Client: My target is a molluscan peptidoglycan recognition protein: MSRDDLLFVSRSEWGARESREIHHMDKPVSLVFIHHTNMKSCMTLEEGCEEMRVIQNFHMDDRGWDDVGYNFLVSEGGHVFIGRDWTRVGAHTYGFNRVAIAISVMGNFTERPPSERTLQVVQNVINSGVAQGKITPDYKVYGHRDVRETDCPGDKLYAVIKAWEHAGQEPPEKPAA

The starting design is a 79-residue minibinder: MLTAEERDHFARGLIFMFRYNLKYGPKTEQKERLLELAQQAAEAASTDPERAEALLQEIVAQVDPRFARDILNEPMRQE

Backbone model:
Amino acid sequence: MSRDDLLFVSRSEWGARESREIHHMDKPVSLVFIHHTNMKSCMTLEEGCEEMRVIQNFHMDDRGWDDVGYNFLVSEGGHVFIGRDWTRVGAHTYGFNRVAIAISVMGNFTERPPSERTLQVVQNVINSGVAQGKITPDYKVYGHRDVRETDCPGDKLYAVIKAWEHAGQEPPEKPAA
Amino acid sequence: MLTAEERDHFARGLIFMFRYNLKYGPKTEQKERLLELAQQAAEAASTDPERAEALLQEIVAQVDPRFARDILNEPMRQE
């Protein structure tokens, strides 16, 4: 099975609302933050699309953000939902949105990790970003909890990503304002 | 003590998660009551800070502390 066969789900396919204001990323990032949604897991495309609309509405209507906050979301069904994509500044990791991309795994991974297939899909998204020059080859991966007082991305997902080759060994420095 | 903006942020996150969990998970009377408390806290967040704080503390006493912390610490602004 080719690991390069990513199942990207476009904004039009999942039924995204138009973003309000758009702020562009102007250079490749060296930081990747892994989140979980802390919401339900999704196995089918239809489940993921509905969940994407729920998340986007929460971020836009209840938080007042311009769009869903994550750059990409990955379901346990193996779908990669396009949020803010590579090219737009996200709203995911306080102090780091302009210098990082975030991938959120749809589910709650406190007591169970994502499947091995789902974890491979996350890695494939990162590898795609490196291949496209959106992520620098020497990038570091962190969990949300590495820079905020949160349990995100859940204990089990966190344990997995800390064993990855590119896992950051020290907390990243917050960029200058 | 939280600022008015922080109280509103926390209350609105709680409202969302309780509504979401009621829609997609088991319906319980406790969740319905917690949702009502969160709605009252949001209404009081700027105009009655002592009442808003008390309502939020009553909710926090009844939920997993990790759940409450994660909601409180979600970014308030997208920057």

What does the site look like?

Consultant: Binder helix 1 lays F16 and Y20 against a hydrophobic patch formed by target M39, V54 and F58. In helix 4, R66 and R69 pair with target D151, and E74 with target R63. In the binder's tail, Q78 rests on target W65 and A91. These structures and all effects on binding are computed estimates, untested by experiment.

Client: What happens with L72Y in helix 4, plus R77E and Q78R in the tail?

Consultant: Predicted affinity falls. E77 takes over Q78's place against target W65, D66 and A91, pairing with target R84 but bringing a negative charge near D66. Neither R78 nor Y72 finds a lasting partner, so the tail seems merely to trade one anchor for another.

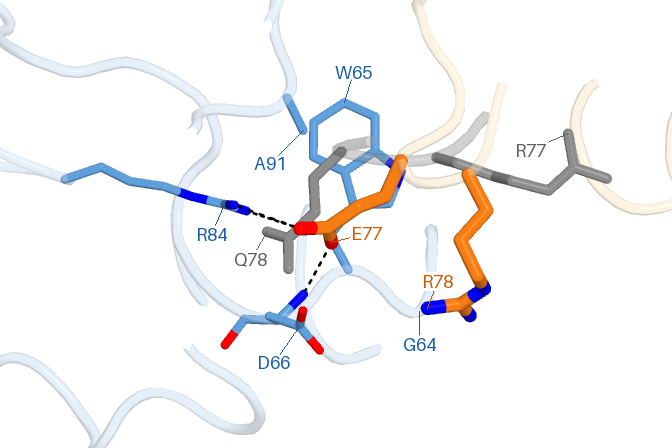
R77E and Q78R near target W65, D66 and R84, with the old binder overlaid on the new pose, old side chains gray, new ones orange and target residues blue. Dashes in these pictures mark polar contacts in a single prediction; only those that persist from model to model count as bonds in the text.

Client: And R77E with E74D in helix 4?

Consultant: This mutant is predicted to be neutral. The shorter D74 keeps the salt bridge to target R63, while position 77 only grazes target W65, as before. The starting design remains the running best.

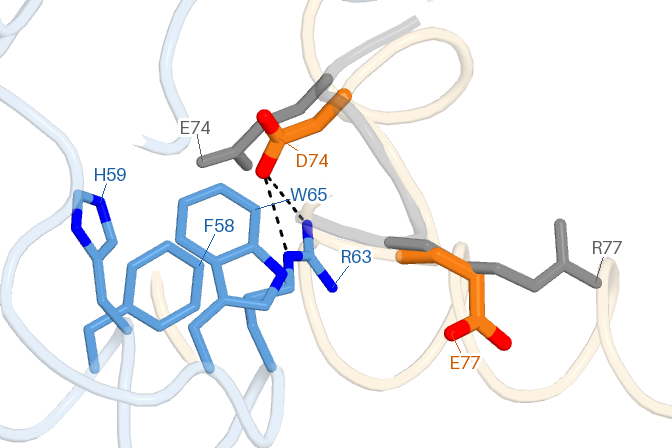
E74D and R77E with target R63 and W65.

Client: What about just R77E and Q78R?

Consultant: Predicted binding is weaker. E77 again displaces residue 78, although R78 now pairs with target D66. The decline does not require L72Y, and neutral glutamine may suit the spot beside D66 better than an acid.

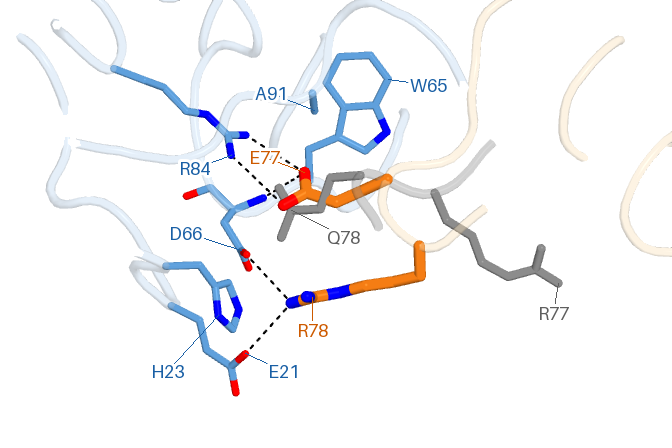
R77E and Q78R, old and new binders superimposed, near target W65, D66 and R84.

Client: How does D70H in helix 4 fare with Q78E?

Consultant: It underperforms badly in silico. D70 hydrogen-bonds to target T150 and the D151 backbone; histidine gives up both to lean on target N38. E78 keeps glutamine's packing and pairs with target R84, but its charge sits near target D66. Either replacement could be costly.

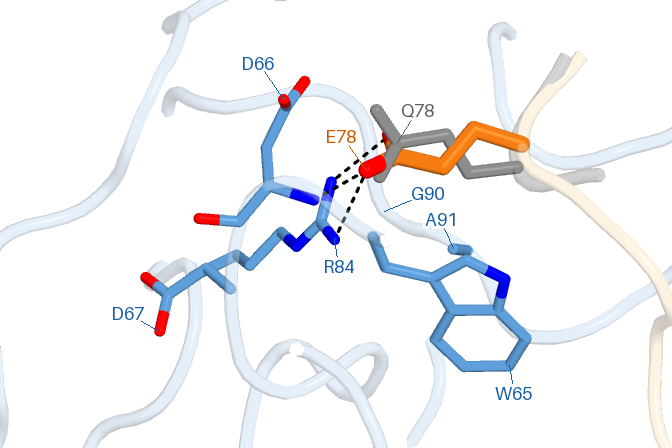
Q78E among target W65, D66, R84 and A91.

Client: What of F16W in helix 1, with E74D?

Consultant: The pair is predicted to be deleterious. Tryptophan covers the same hydrophobic patch and reaches target D62, but binder H9 loses its hydrogen bonds to target R63, and Q78 its bond to target N97. Since D74 keeps its salt bridge and appears in the neutral mutant, I suspect the larger ring.

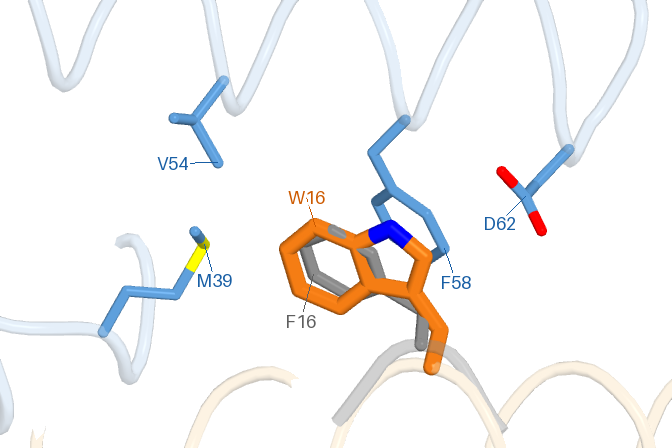
F16W against target M39, V54, F58 and D62.

Client: And G13S in helix 1 with R66Y in helix 4?

Consultant: Predicted affinity falls sharply, and no reliable bound arrangement emerges. Tyrosine cannot reproduce R66's salt bridges to target D151 and D155, while serine might crowd target F58 and R63, which G13 brushes. Both explanations are inferences.

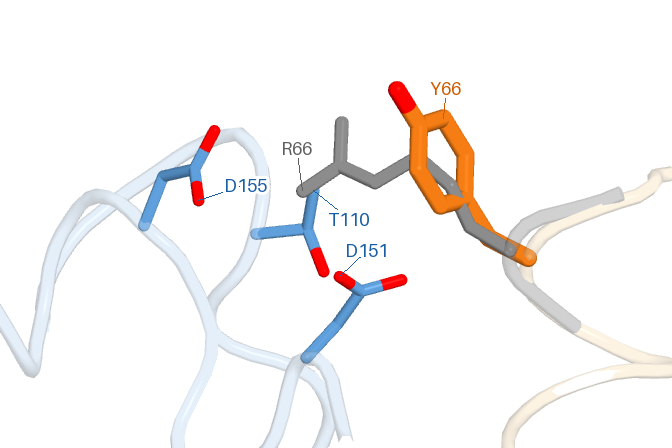
R66Y with target D151 and D155.

Client: Suppose we combine H9D and M17N in helix 1 with E74S?

Consultant: Predicted binding is much weaker, with the binder's placement uncertain. H9 and E74 both hold target R63 in the running best, so replacing them together may release it. M17's light touch on target N38 and M39 could matter too.

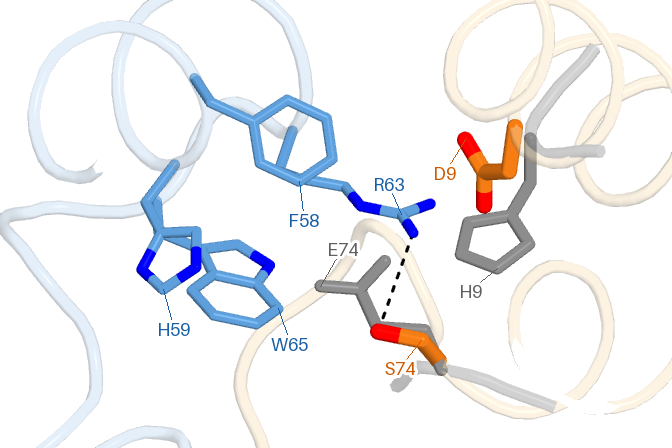
H9D and E74S around target F58, H59 and R63.

Client: What about N21D in helix 1, P75A in helix 4, and R77E?

Consultant: Predicted affinity rises, making this the running best. Where R77 only skims target W65, E77 settles among target W65, H92, Y94, H144 and R148. It forms a salt bridge with R148 and hydrogen-bonds to H144 and the Y94 backbone. A75 touches target R63, and its backbone bonds to target W65; D21 has no stable contact. Removing the rigid proline may let glutamate reach this pocket, though no mutant isolates that effect.

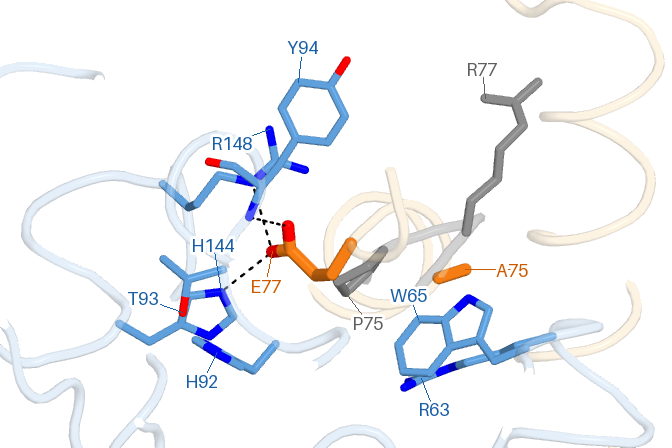
P75A and R77E, old and new binders superimposed, with target R63, W65, H144 and R148.

Client: From there, what do R12Q in helix 1 and E77M do?

Consultant: They are predicted to be strongly deleterious, leaving no trustworthy pose. Methionine lacks the carboxylate that engages target H144 and R148, and glutamine may not preserve R12's bonds to the target backbone at D61 and D62.

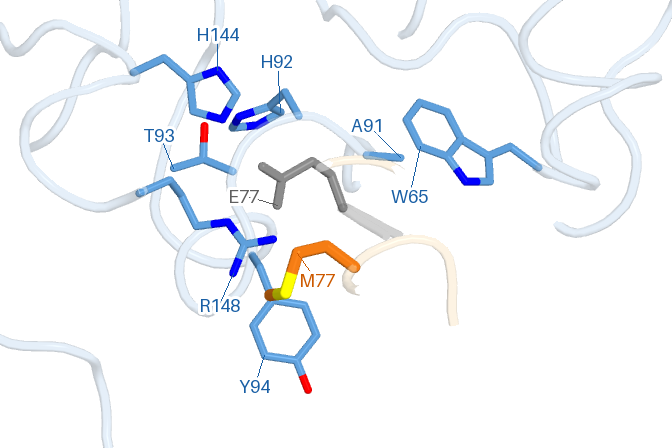
E77M, laid onto the earlier design's pose, near target Y94, H144 and R148.

Client: And M17R with Q78R?

Consultant: This mutant outperforms the running best in silico, and both replacements carry forward. R17 turns a glancing contact with target N38 into a hydrogen bond to its backbone. R78 stays against target W65 and A91, exchanging bonds to target D66 and R84 for one to the G64 backbone. Binder E79 also gains a salt bridge to target R98. Arginine's long reach suits backbone carbonyls, and with E77 in its own pocket, residues 77 and 78 apparently no longer compete.

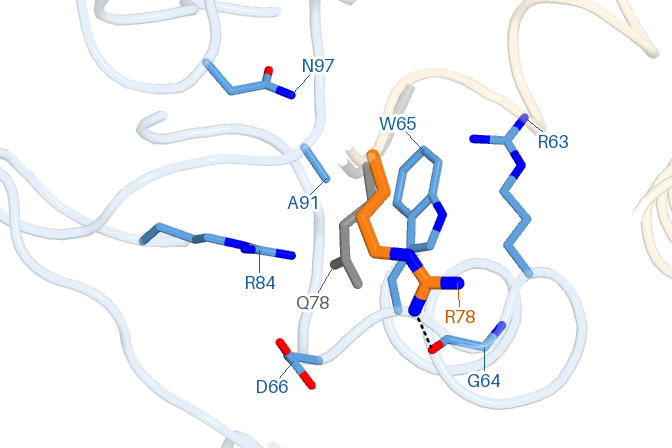
Q78R beside target G64, W65 and A91.

Client: How about N73M and A75R in helix 4, with E77P?

Consultant: Predicted affinity falls steeply. Proline retains only a contact with target Y94 from E77's whole network, the pose shifts, and binder R78 lets go of target G64 and W65. M73 loses the bond to target E149, and R75 makes only faint contact. Emptying the glutamate pocket is a likely contributor.

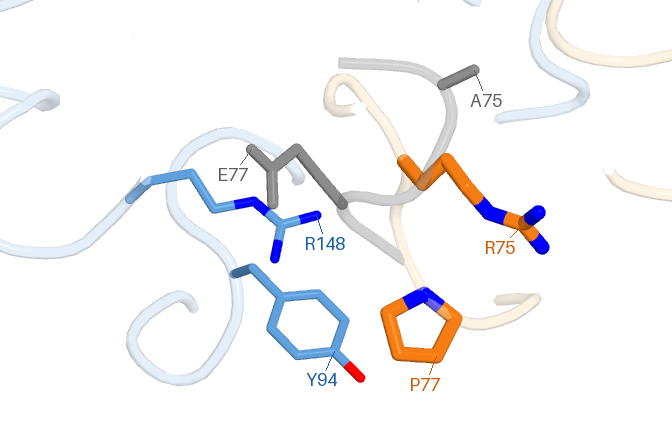
A75R and E77P, old and new binders superimposed, near target Y94 and R148.

Client: What happens with N73R and M76I in helix 4, plus E79H at the tail's tip?

Consultant: Predicted binding is far weaker. E79 hydrogen-bonds to the target backbone at G95, F96 and N97 and pairs with R98, whereas H79 holds on to nothing. R73 also puts positive charge beside target R148. Position 76 has little contact to lose.

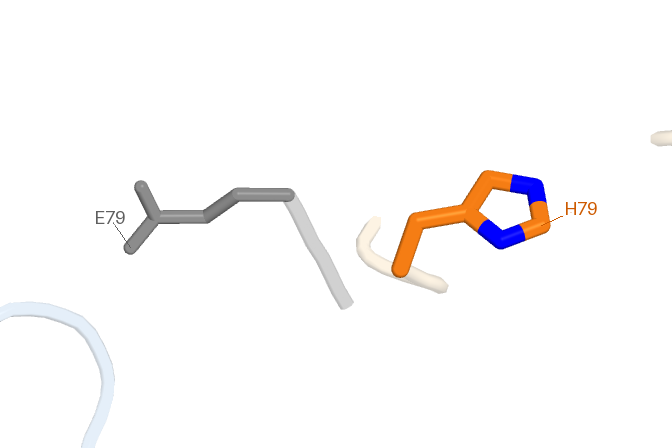
E79H, old and new binders superimposed, with no target residue close enough to draw.

Client: And N73S with E79V?

Consultant: That mutant underperforms by a wide margin in silico. S73 bonds to target R148 but drops E149. V79 still touches target Y94 and bonds to that loop through its backbone, yet cannot pair with target R98. Both mutants at 79 suggest the carboxylate matters, although both also replace N73.

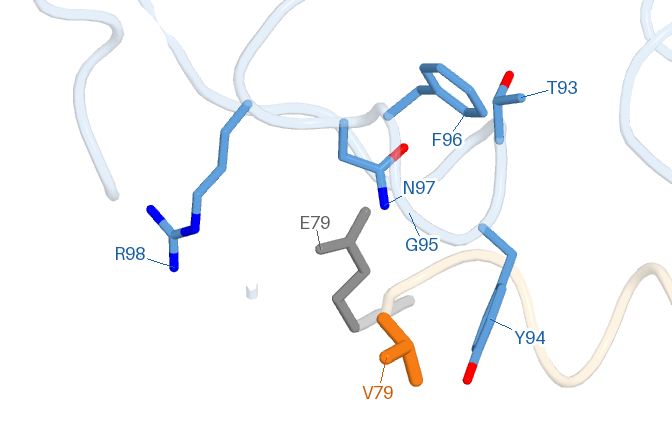
E79V beside target Y94, G95, N97 and R98.

Client: What about Y24H in helix 1 with M76Y?

Consultant: The pair is predicted to be beneficial and joins the running best. H24 lies against target K40 as tyrosine does, and Y76, like methionine, only brushes target Y94 and R148. Elsewhere, the backbones of binder H9 and I71 gain bonds to target R63, and Y20 gains contact with target V54. The replaced residues' own contacts don't explain the gain.

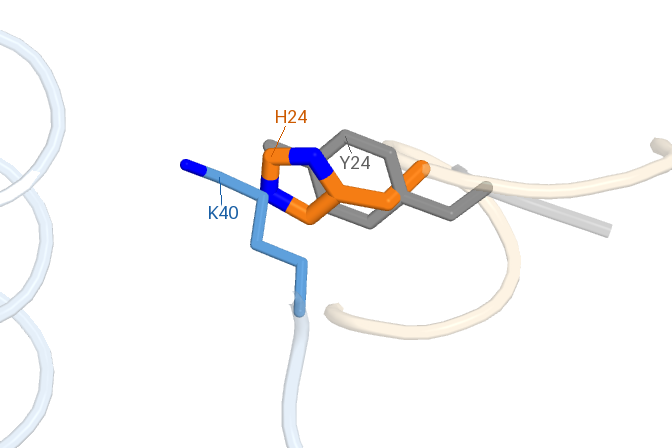
Y24H next to target K40.

Client: How do Y20N in helix 1 and R69N in helix 4 fare?

Consultant: Predicted affinity falls a long way. Y20 covers target M39 and V54 and hydrogen-bonds to E51 and the K40 backbone; asparagine scarcely reaches M39. N69 keeps the bond to target E149 but loses the salt bridge to D151. Lost packing and lost charge pairing probably both count.

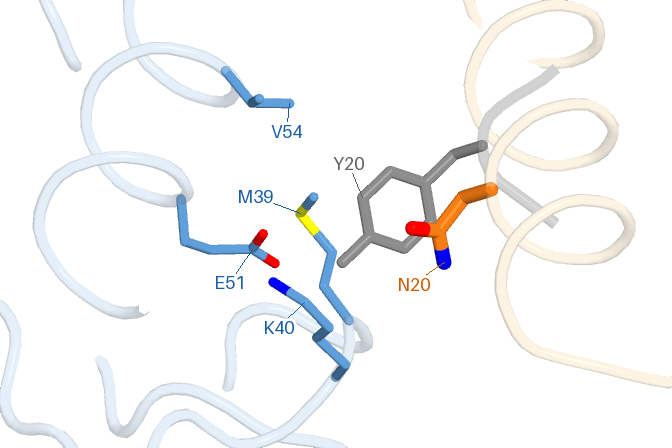
Y20N with target M39, K40, E51 and V54.

Client: And Y76I with E77R?

Consultant: Predicted binding is much weaker. R77 still contacts target W65, H92 and Y94, but forfeits glutamate's links to target H144 and R148 and sits near the positive target R63. I76 remains peripheral, so charge reversal is the likelier cause.

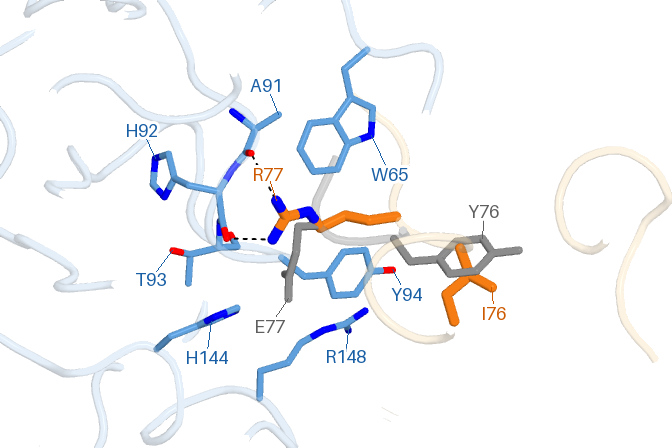
Y76I and E77R with target W65, H92, H144 and R148.

Client: Which design is best overall?

Consultant: The one carrying M17R, N21D, Y24H, P75A, M76Y, R77E and Q78R, whose predicted binding is far stronger than the starting design's: MLTAEERDHFARGLIFRFRYDLKHGPKTEQKERLLELAQQAAEAASTDPERAEALLQEIVAQVDPRFARDILNEAYERE

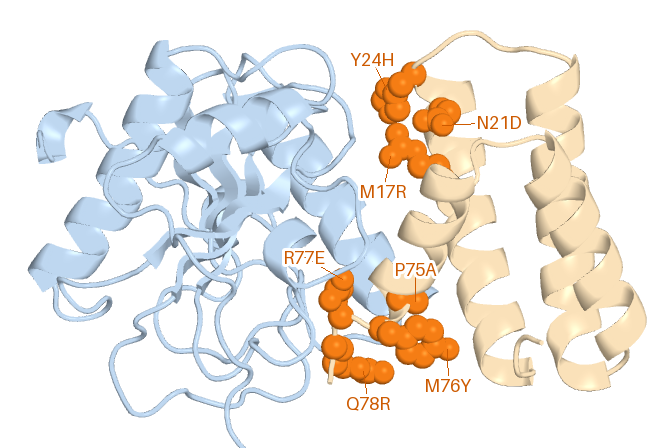
The final complex, target pale blue and binder pale orange, with side chains that differ from the start as orange spheres.

Client: So what does this target want from a binder?

Consultant: On helix 1, the predictions favor aromatic F16 and Y20 over the hydrophobic patch, with Y20 also bonding to target E51. On helix 4, they favor arginines at 66 and 69 for target D151, hydrogen-bonding D70 and N73 along the same target loop, and an acid at 74 for target R63. In the tail, they favor glutamates at 77 and 79, facing the target's H144 and R148 pocket and its G95 loop. E77 reaches that pocket only in designs carrying A75 and D21, the same background in which arginines at 17 and 78 help as a pair.

They disfavor extra bulk at 16, short side chains at 20 and 69, an acid beside target D66, and removing the tail's glutamates once they are seated. Because every mutant combines replacements, each single-position preference remains an inference.